# Substitutions in a minibinder against Cystatin A

The target was Cystatin A: MIPGGLTDAKPATPEIQEMVNKFKTQLEEETNENYEEFEAVEYKTQVVAGINYYVKVRVGEDRYIHMKIFKPLPGQNQDLVLSGYQIDKSKNDELIGFQ

The starting binder was: SSERIRRLARRILRETVEEVRRENPGIDFDDLNIPVHERGFVRVMERIRDEFYSKEAPRRFPELSAEITAEFFRELEAEEAQ

Folding the sequences together gives this model.
Amino acid sequence: MIPGGLTDAKPATPEIQEMVNKFKTQLEEETNENYEEFEAVEYKTQVVAGINYYVKVRVGEDRYIHMKIFKPLPGQNQDLVLSGYQIDKSKNDELIGFQ
Amino acid sequence: SSERIRRLARRILRETVEEVRRENPGIDFDDLNIPVHERGFVRVMERIRDEFYSKEAPRRFPELSAEITAEFFRELEAEEAQ
């Protein structure tokens, strides 16, 4: 049994957009690019010792980034963590689990 | 014991599902996992503090919570498909 499988994709919400925005500058620095468009379009979640959010973010025409963001369970530390990302994705690339 | 923690957690998760559904009639099944996992975690930790007098249970439940929650939702989905 795989603990915490990924949900079906859901349309992004304003809350998901706020979540990805927190990491925009970090992502620009790490990819050495300035993203004039940075729109969350859909996401999946995975229950772990917290919640992993896998978010498809549009950064241009048929240019997408998949972001993995970890939200810890309620407690002292509420800081989100950008766990990883995959660049050079296309519109129809499905969100799948990654390390 | 691990089994006692699991029984307590499953009971609380089921109660939490019932509560979330009362608050949100018609909520989609896939929208339950986050609120139930997060709210359930808090409740189990609170109940463990009240009912367990050792440090083992509070230490171990966070490590087990994702597995317990995932198994709980798998079982719940199967029950409701019948």

All structures and changes in binding described here came from computation, and none was measured.

1. The first design changed the binder from T to E at position 16 and E to L at position 80. It ranked worse than the parent sequence, here the starting binder. Neither T16 in helix 1 nor E80 in helix 3 had steadily touched the target, and the variant could not be placed reliably, so contacts did not explain the loss.

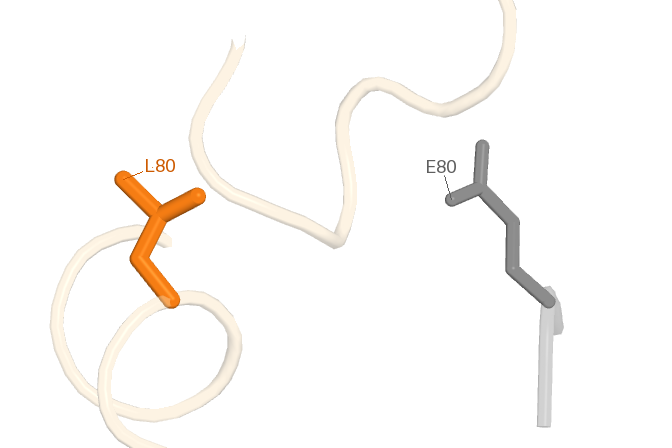
E to L at position 80 on the parent's pose, old side chain gray and new orange, with no target residue (otherwise blue) near enough to draw. Dashes in these pictures mark polar contacts in a single prediction; the description keeps to bonds found in a majority of the models.

2. With V to I at position 20, R to I at position 47 and F to L at position 52, predicted affinity was lower. These binder sites, in helix 1, helix 2 and a loop respectively, had made no lasting target contact. The new binding mode was uncertain, and an effect on the binder's own fold was only a possibility.

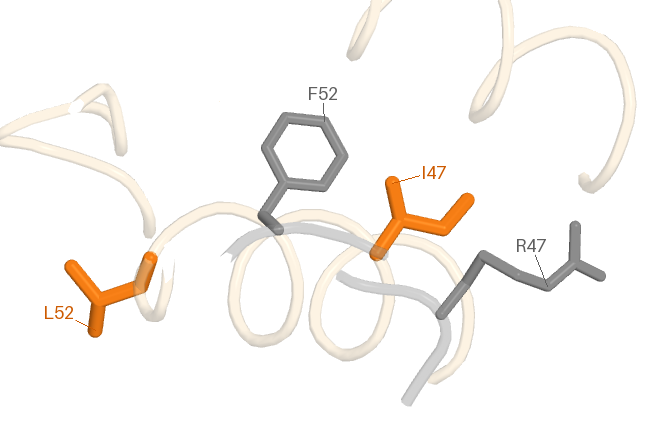
F to L at position 52 and R to I at position 47 on the parent's pose, with no target residue nearby.

3. Two substitutions in helix 3, T to S at position 69 and F to N at position 73, gave a poorer predicted binder. T69 had rested against target V47, while F73 had no regular partner on the target. Serine lacks threonine's methyl group and may have packed less well, but no dependable structure emerged to check this.

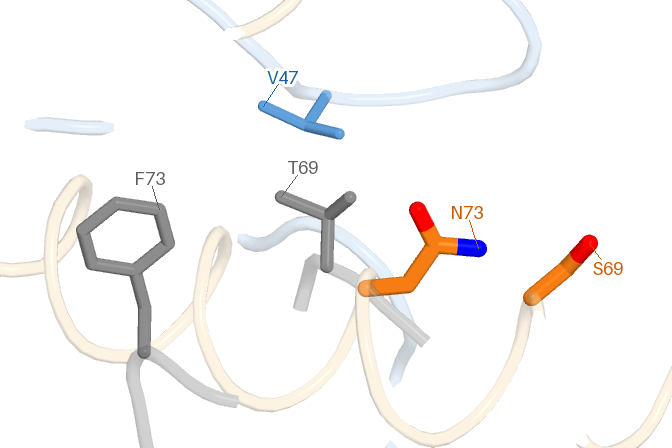
F to N at position 73 and T to S at position 69 on the parent's pose, with target V47.

4. This design combined T to E at position 16 with E to D at position 46, and ranked about level with the parent sequence, which was kept. Neither binder site engaged the target before or after. Since E16 was tolerated here, L80 became the likelier cause of the loss in design 1.

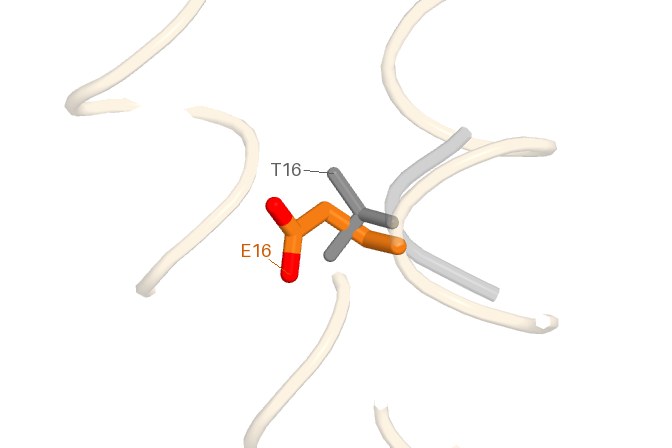
T to E at position 16, with no target residue close enough to show.

5. The substitutions E to R at position 3, A to L at position 57 and A to H at position 70 came out behind in the prediction. Of the original binder residues, only A70 in helix 3 had consistently met the target, at P3. A histidine ring may have fitted poorly there, though the pose was unresolved and the other substitutions could have contributed.

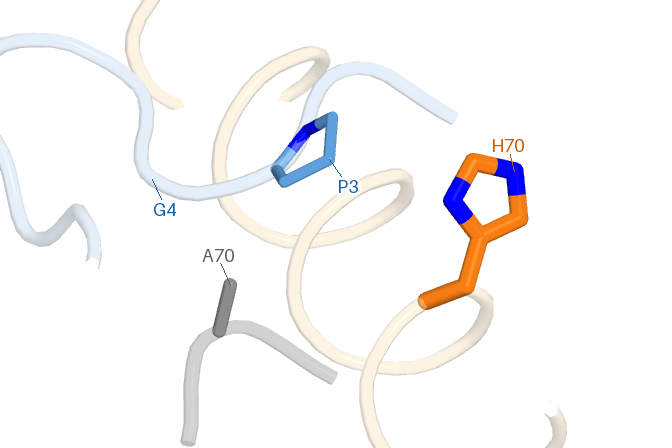
A to H at position 70 on the parent's pose, with target P3 and G4.

6. A design carrying E to T at position 38 and A to K at position 70 was predicted to bind worse. E38 in helix 2 had formed a salt bridge with target K71 and lain against target I51 and P74. Short, neutral threonine cannot replace that charge pair, while lysine put a long, charged chain where alanine had met target P3. Either could have hurt, and the variant's placement was uncertain.

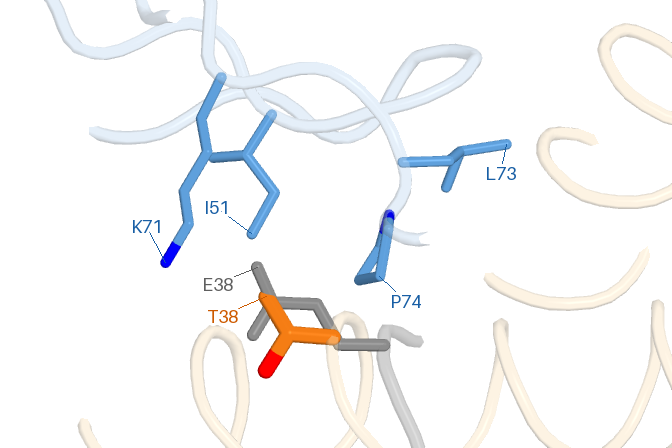
E to T at position 38, with target I51, K71, L73 and P74.

7. Changing F to V at position 29 and F to L at position 52 lowered predicted affinity. Neither binder ring, in helix 2 and a loop respectively, had held a target contact, and the variant gave no trustworthy complex. L52 had now appeared in two poorer designs, but never alone, so the cause stayed open.

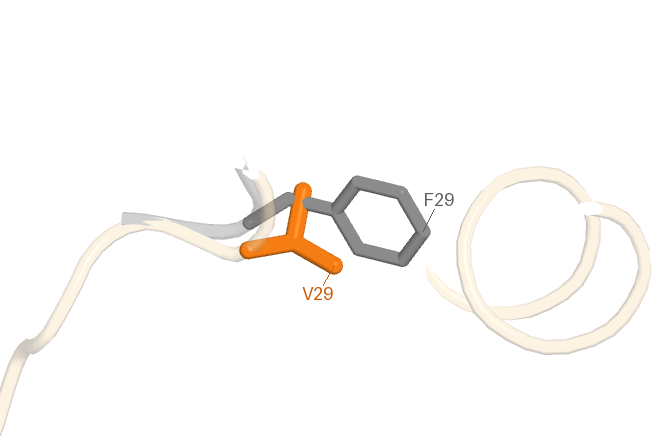
F to V at position 29, with no target residue in drawing range.

8. Next came N to H at position 33, H to M at position 37 and R to L at position 74, which together ranked worse. In helix 2, N33 had hydrogen-bonded to target T45 and touched target V47. Binder H37 had packed against target V47 and L73 while hydrogen-bonding to the backbone of target V48 and G50. Methionine can pack but cannot donate such bonds, a plausible cost that this combination did not isolate. R74 had lain outside the interface, and the new contacts could not be established.

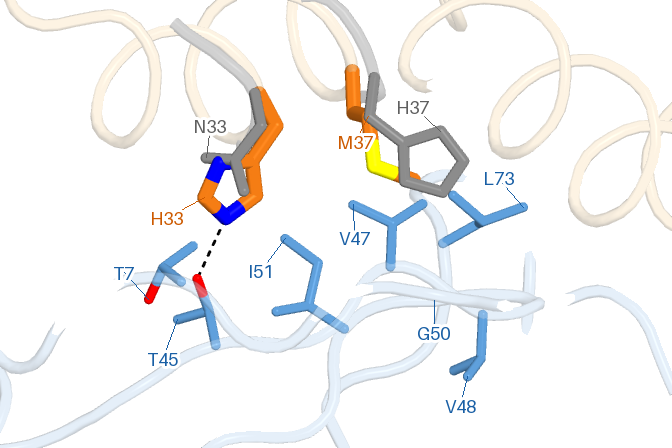
H to M at position 37 and N to H at position 33, with target residues including T45, V47, V48, G50 and L73.

9. With I to M at position 34, A to E at position 70 and R to K at position 74, the design was a poorer predicted binder. I34 in helix 2 had sat on target T45, I51 and Y53. Flexible methionine may have covered this largely hydrophobic strand surface less snugly, or glutamate may have been unwelcome near target P3. There was no reliable pose to support either reading.

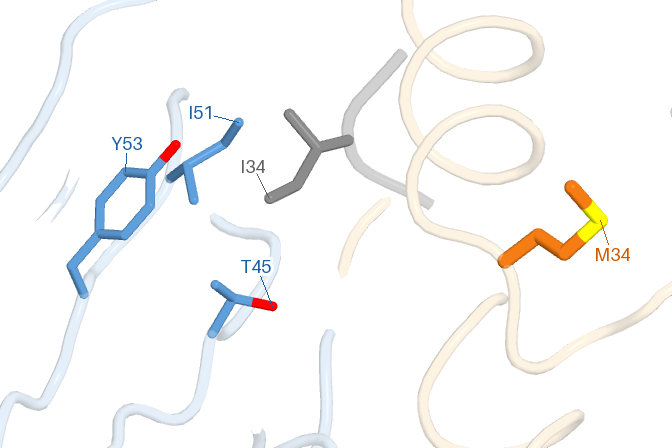
I to M at position 34 on the parent's pose, with target T45, I51 and Y53.

10. The combination of D to Q at position 31, I to L at position 34 and A to L at position 66 fell behind in the prediction. Glutamine removed the charge that binder D31 had paired with target K10. Leucine altered the branching at position 34 and added bulk where binder A66 had met target V48. Any of these could have disturbed the fit, which was not modelled with confidence.

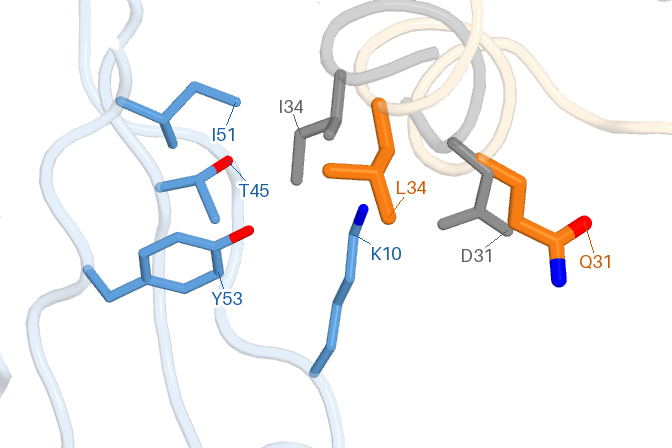
I to L at position 34 and D to Q at position 31 on the parent's pose, with target K10, T45, I51 and Y53.

11. Helix 2 received D to N at position 31, I to R at position 34 and E to K at position 38, and predicted affinity was lower. The acids that had paired with target K10 and K71 were gone, and a charged residue replaced the isoleucine on the hydrophobic patch. Lost attraction and repulsion from the target's lysines were reasonable explanations, although no clear binding mode emerged.

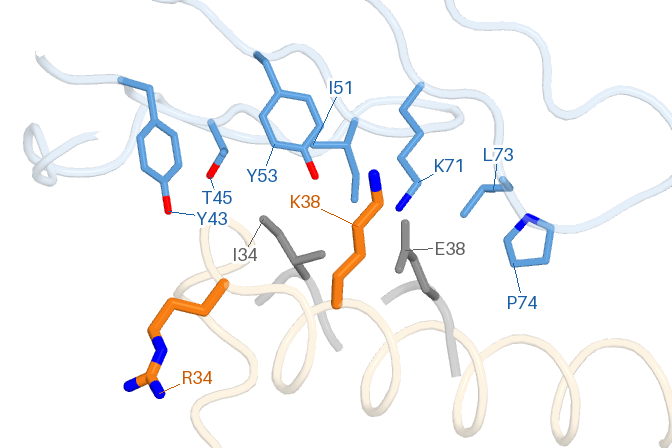
E to K at position 38 and I to R at position 34 on the parent's pose, with target residues including T45, I51, Y53 and K71.

12. A design with P to A at position 35 and A to V at position 70 was predicted to bind far better, and became the parent sequence. Where A70 had touched target P3, V70 packed against target V47, a good hydrophobic match for a small branched side chain. Position 35 made no steady target contact in either form, but removing a proline may have stabilized helix 2. Neither substitution could be credited alone. Elsewhere, binder D30 was no longer close to the like charge of target D8, and binder N33 lost its hydrogen bond to target T45 and its packing on target V47, suggesting that the helix had settled differently.

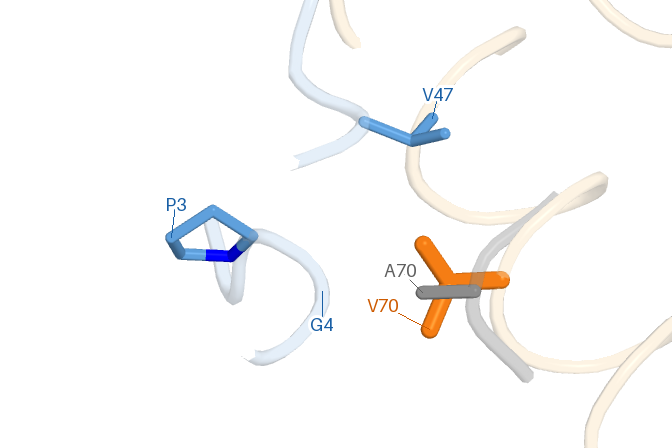
A to V at position 70, with target P3, G4 and V47.

13. On the new parent sequence, D to M at position 30, N to Y at position 33 and E to G at position 67 ranked far worse. Binder D30 had leaned on target T7, N33 had only grazed target V47, and E67 had no persistent target contact. Tyrosine may have crowded the interface, or glycine loosened helix 3, but the complex was too uncertain to tell.

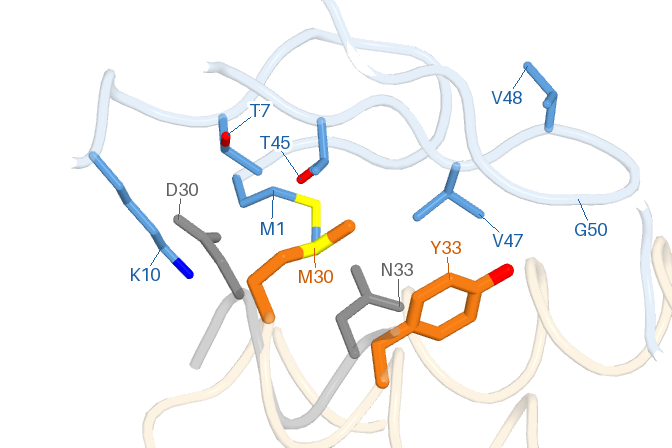
D to M at position 30 and N to Y at position 33, with target residues including T7, K10, T45 and V47.

14. Substituting I to Y at position 34 and F to Q at position 41 made a much poorer predicted binder. In the parent sequence, I34 had covered target T45 and I51, and F41 had lain against target L73. A bulky phenol at one site and a polar amide at the other probably disrupted this packing, though the variant could not be positioned reliably.

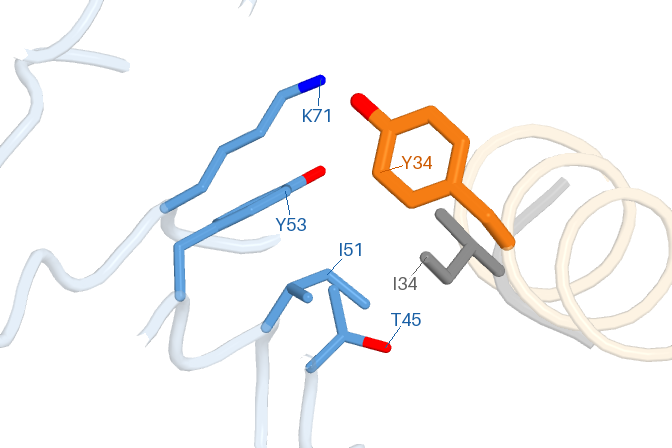
I to Y at position 34 on the parent's pose, with target T45, I51, Y53 and K71.

15. With D to R at position 28 and P to Y at position 62, the design came out far behind in the prediction. D28, in a binder loop, had formed a salt bridge with target K10, which arginine would be expected to repel. P62 in helix 3 had just brushed target A49 and L73, and tyrosine may have been too large there. Without a credible pose, both ideas remained inferences.

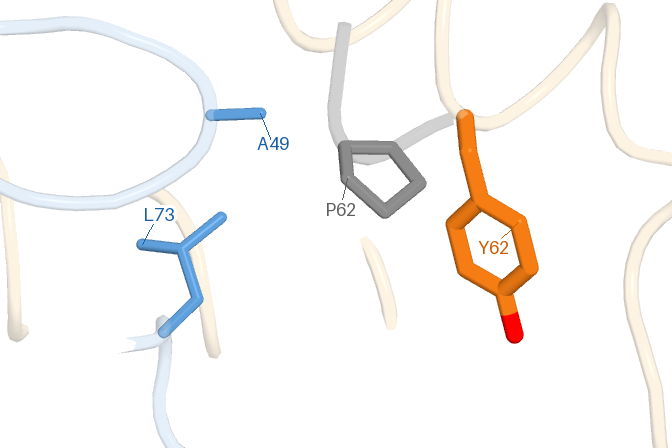
P to Y at position 62 on the parent's pose, with target A49 and L73.

16. The substitutions G to A at position 40, P to A at position 62 and S to L at position 65 raised predicted affinity, and all were carried into the parent sequence. Binder A62 packed against target A49, which proline had only skimmed, so a small methyl group seemed to suit this target loop. Positions 40 and 65 had no steady target contact before or after. All three new residues favor helices more than those they replaced, so the gain may also have come from a firmer fold.

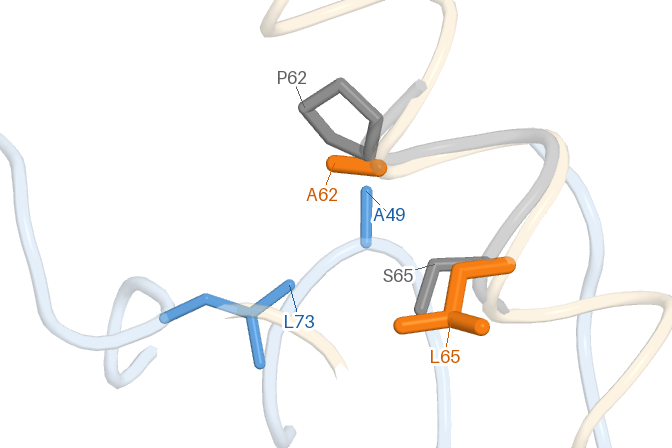
P to A at position 62 and S to L at position 65, with target A49 and L73.

17. Changing T to E at position 16 and E to A at position 18 left predicted affinity essentially unchanged, and the parent sequence was retained. Both sites in the binder's helix 1 lacked regular target contacts before and after, consistent with the tolerance of E16 in design 4.

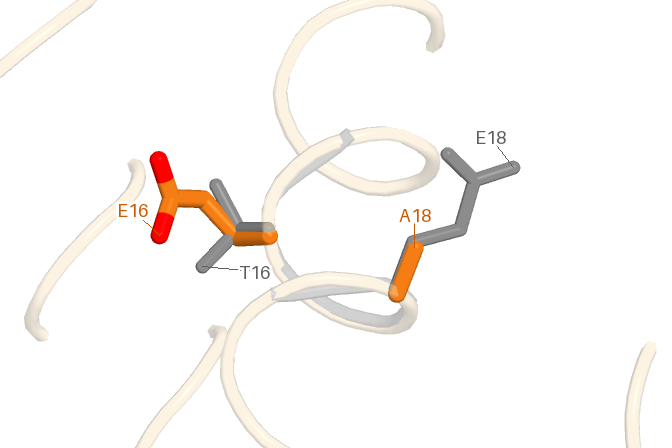
T to E at position 16 and E to A at position 18, with no target residue near enough to appear.

The best sequence overall was that of design 16: SSERIRRLARRILRETVEEVRRENPGIDFDDLNIAVHERAFVRVMERIRDEFYSKEAPRRFAELLAEITVEFFRELEAEEAQ

It carried A35, A40, A62, L65 and V70, ranked far better than the starting binder, and had a confidently predicted interface.

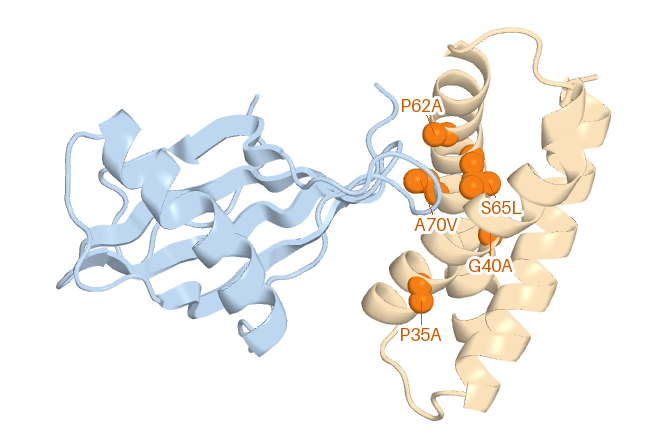
The whole final complex, with the target pale blue, the binder pale orange and side chains that differ from the start as orange spheres.

Against Cystatin A, the predictions favored a largely hydrophobic binding face flanked by acids. Helix 2 carried much of it, with branched I34 on target T45 and I51, aromatic F41 on target L73, and V42 on target P74. Binder H37 both packed against target V47 and L73 and hydrogen-bonded to the backbone of target V48. Among the binder's acids, D28 and D31 paired with target K10, E38 paired with target K71, and D30 rested on target T7. Helix 3 did best with small nonpolar side chains: A62 on target A49, A66 on target V48, and V70 on target G4 and V47.

Both predicted gains included replacing a helical proline with alanine, always alongside other substitutions. The predictions went against designs that removed or reversed the acids facing the target's lysines, replaced I34, H37 or F41, or put large or charged residues at binder positions 62, 66 or 70. Some designs changed only away from the interface also ranked worse, so those sites were not automatically safe. Because every design combined substitutions, these preferences describe patterns across designs rather than isolated effects.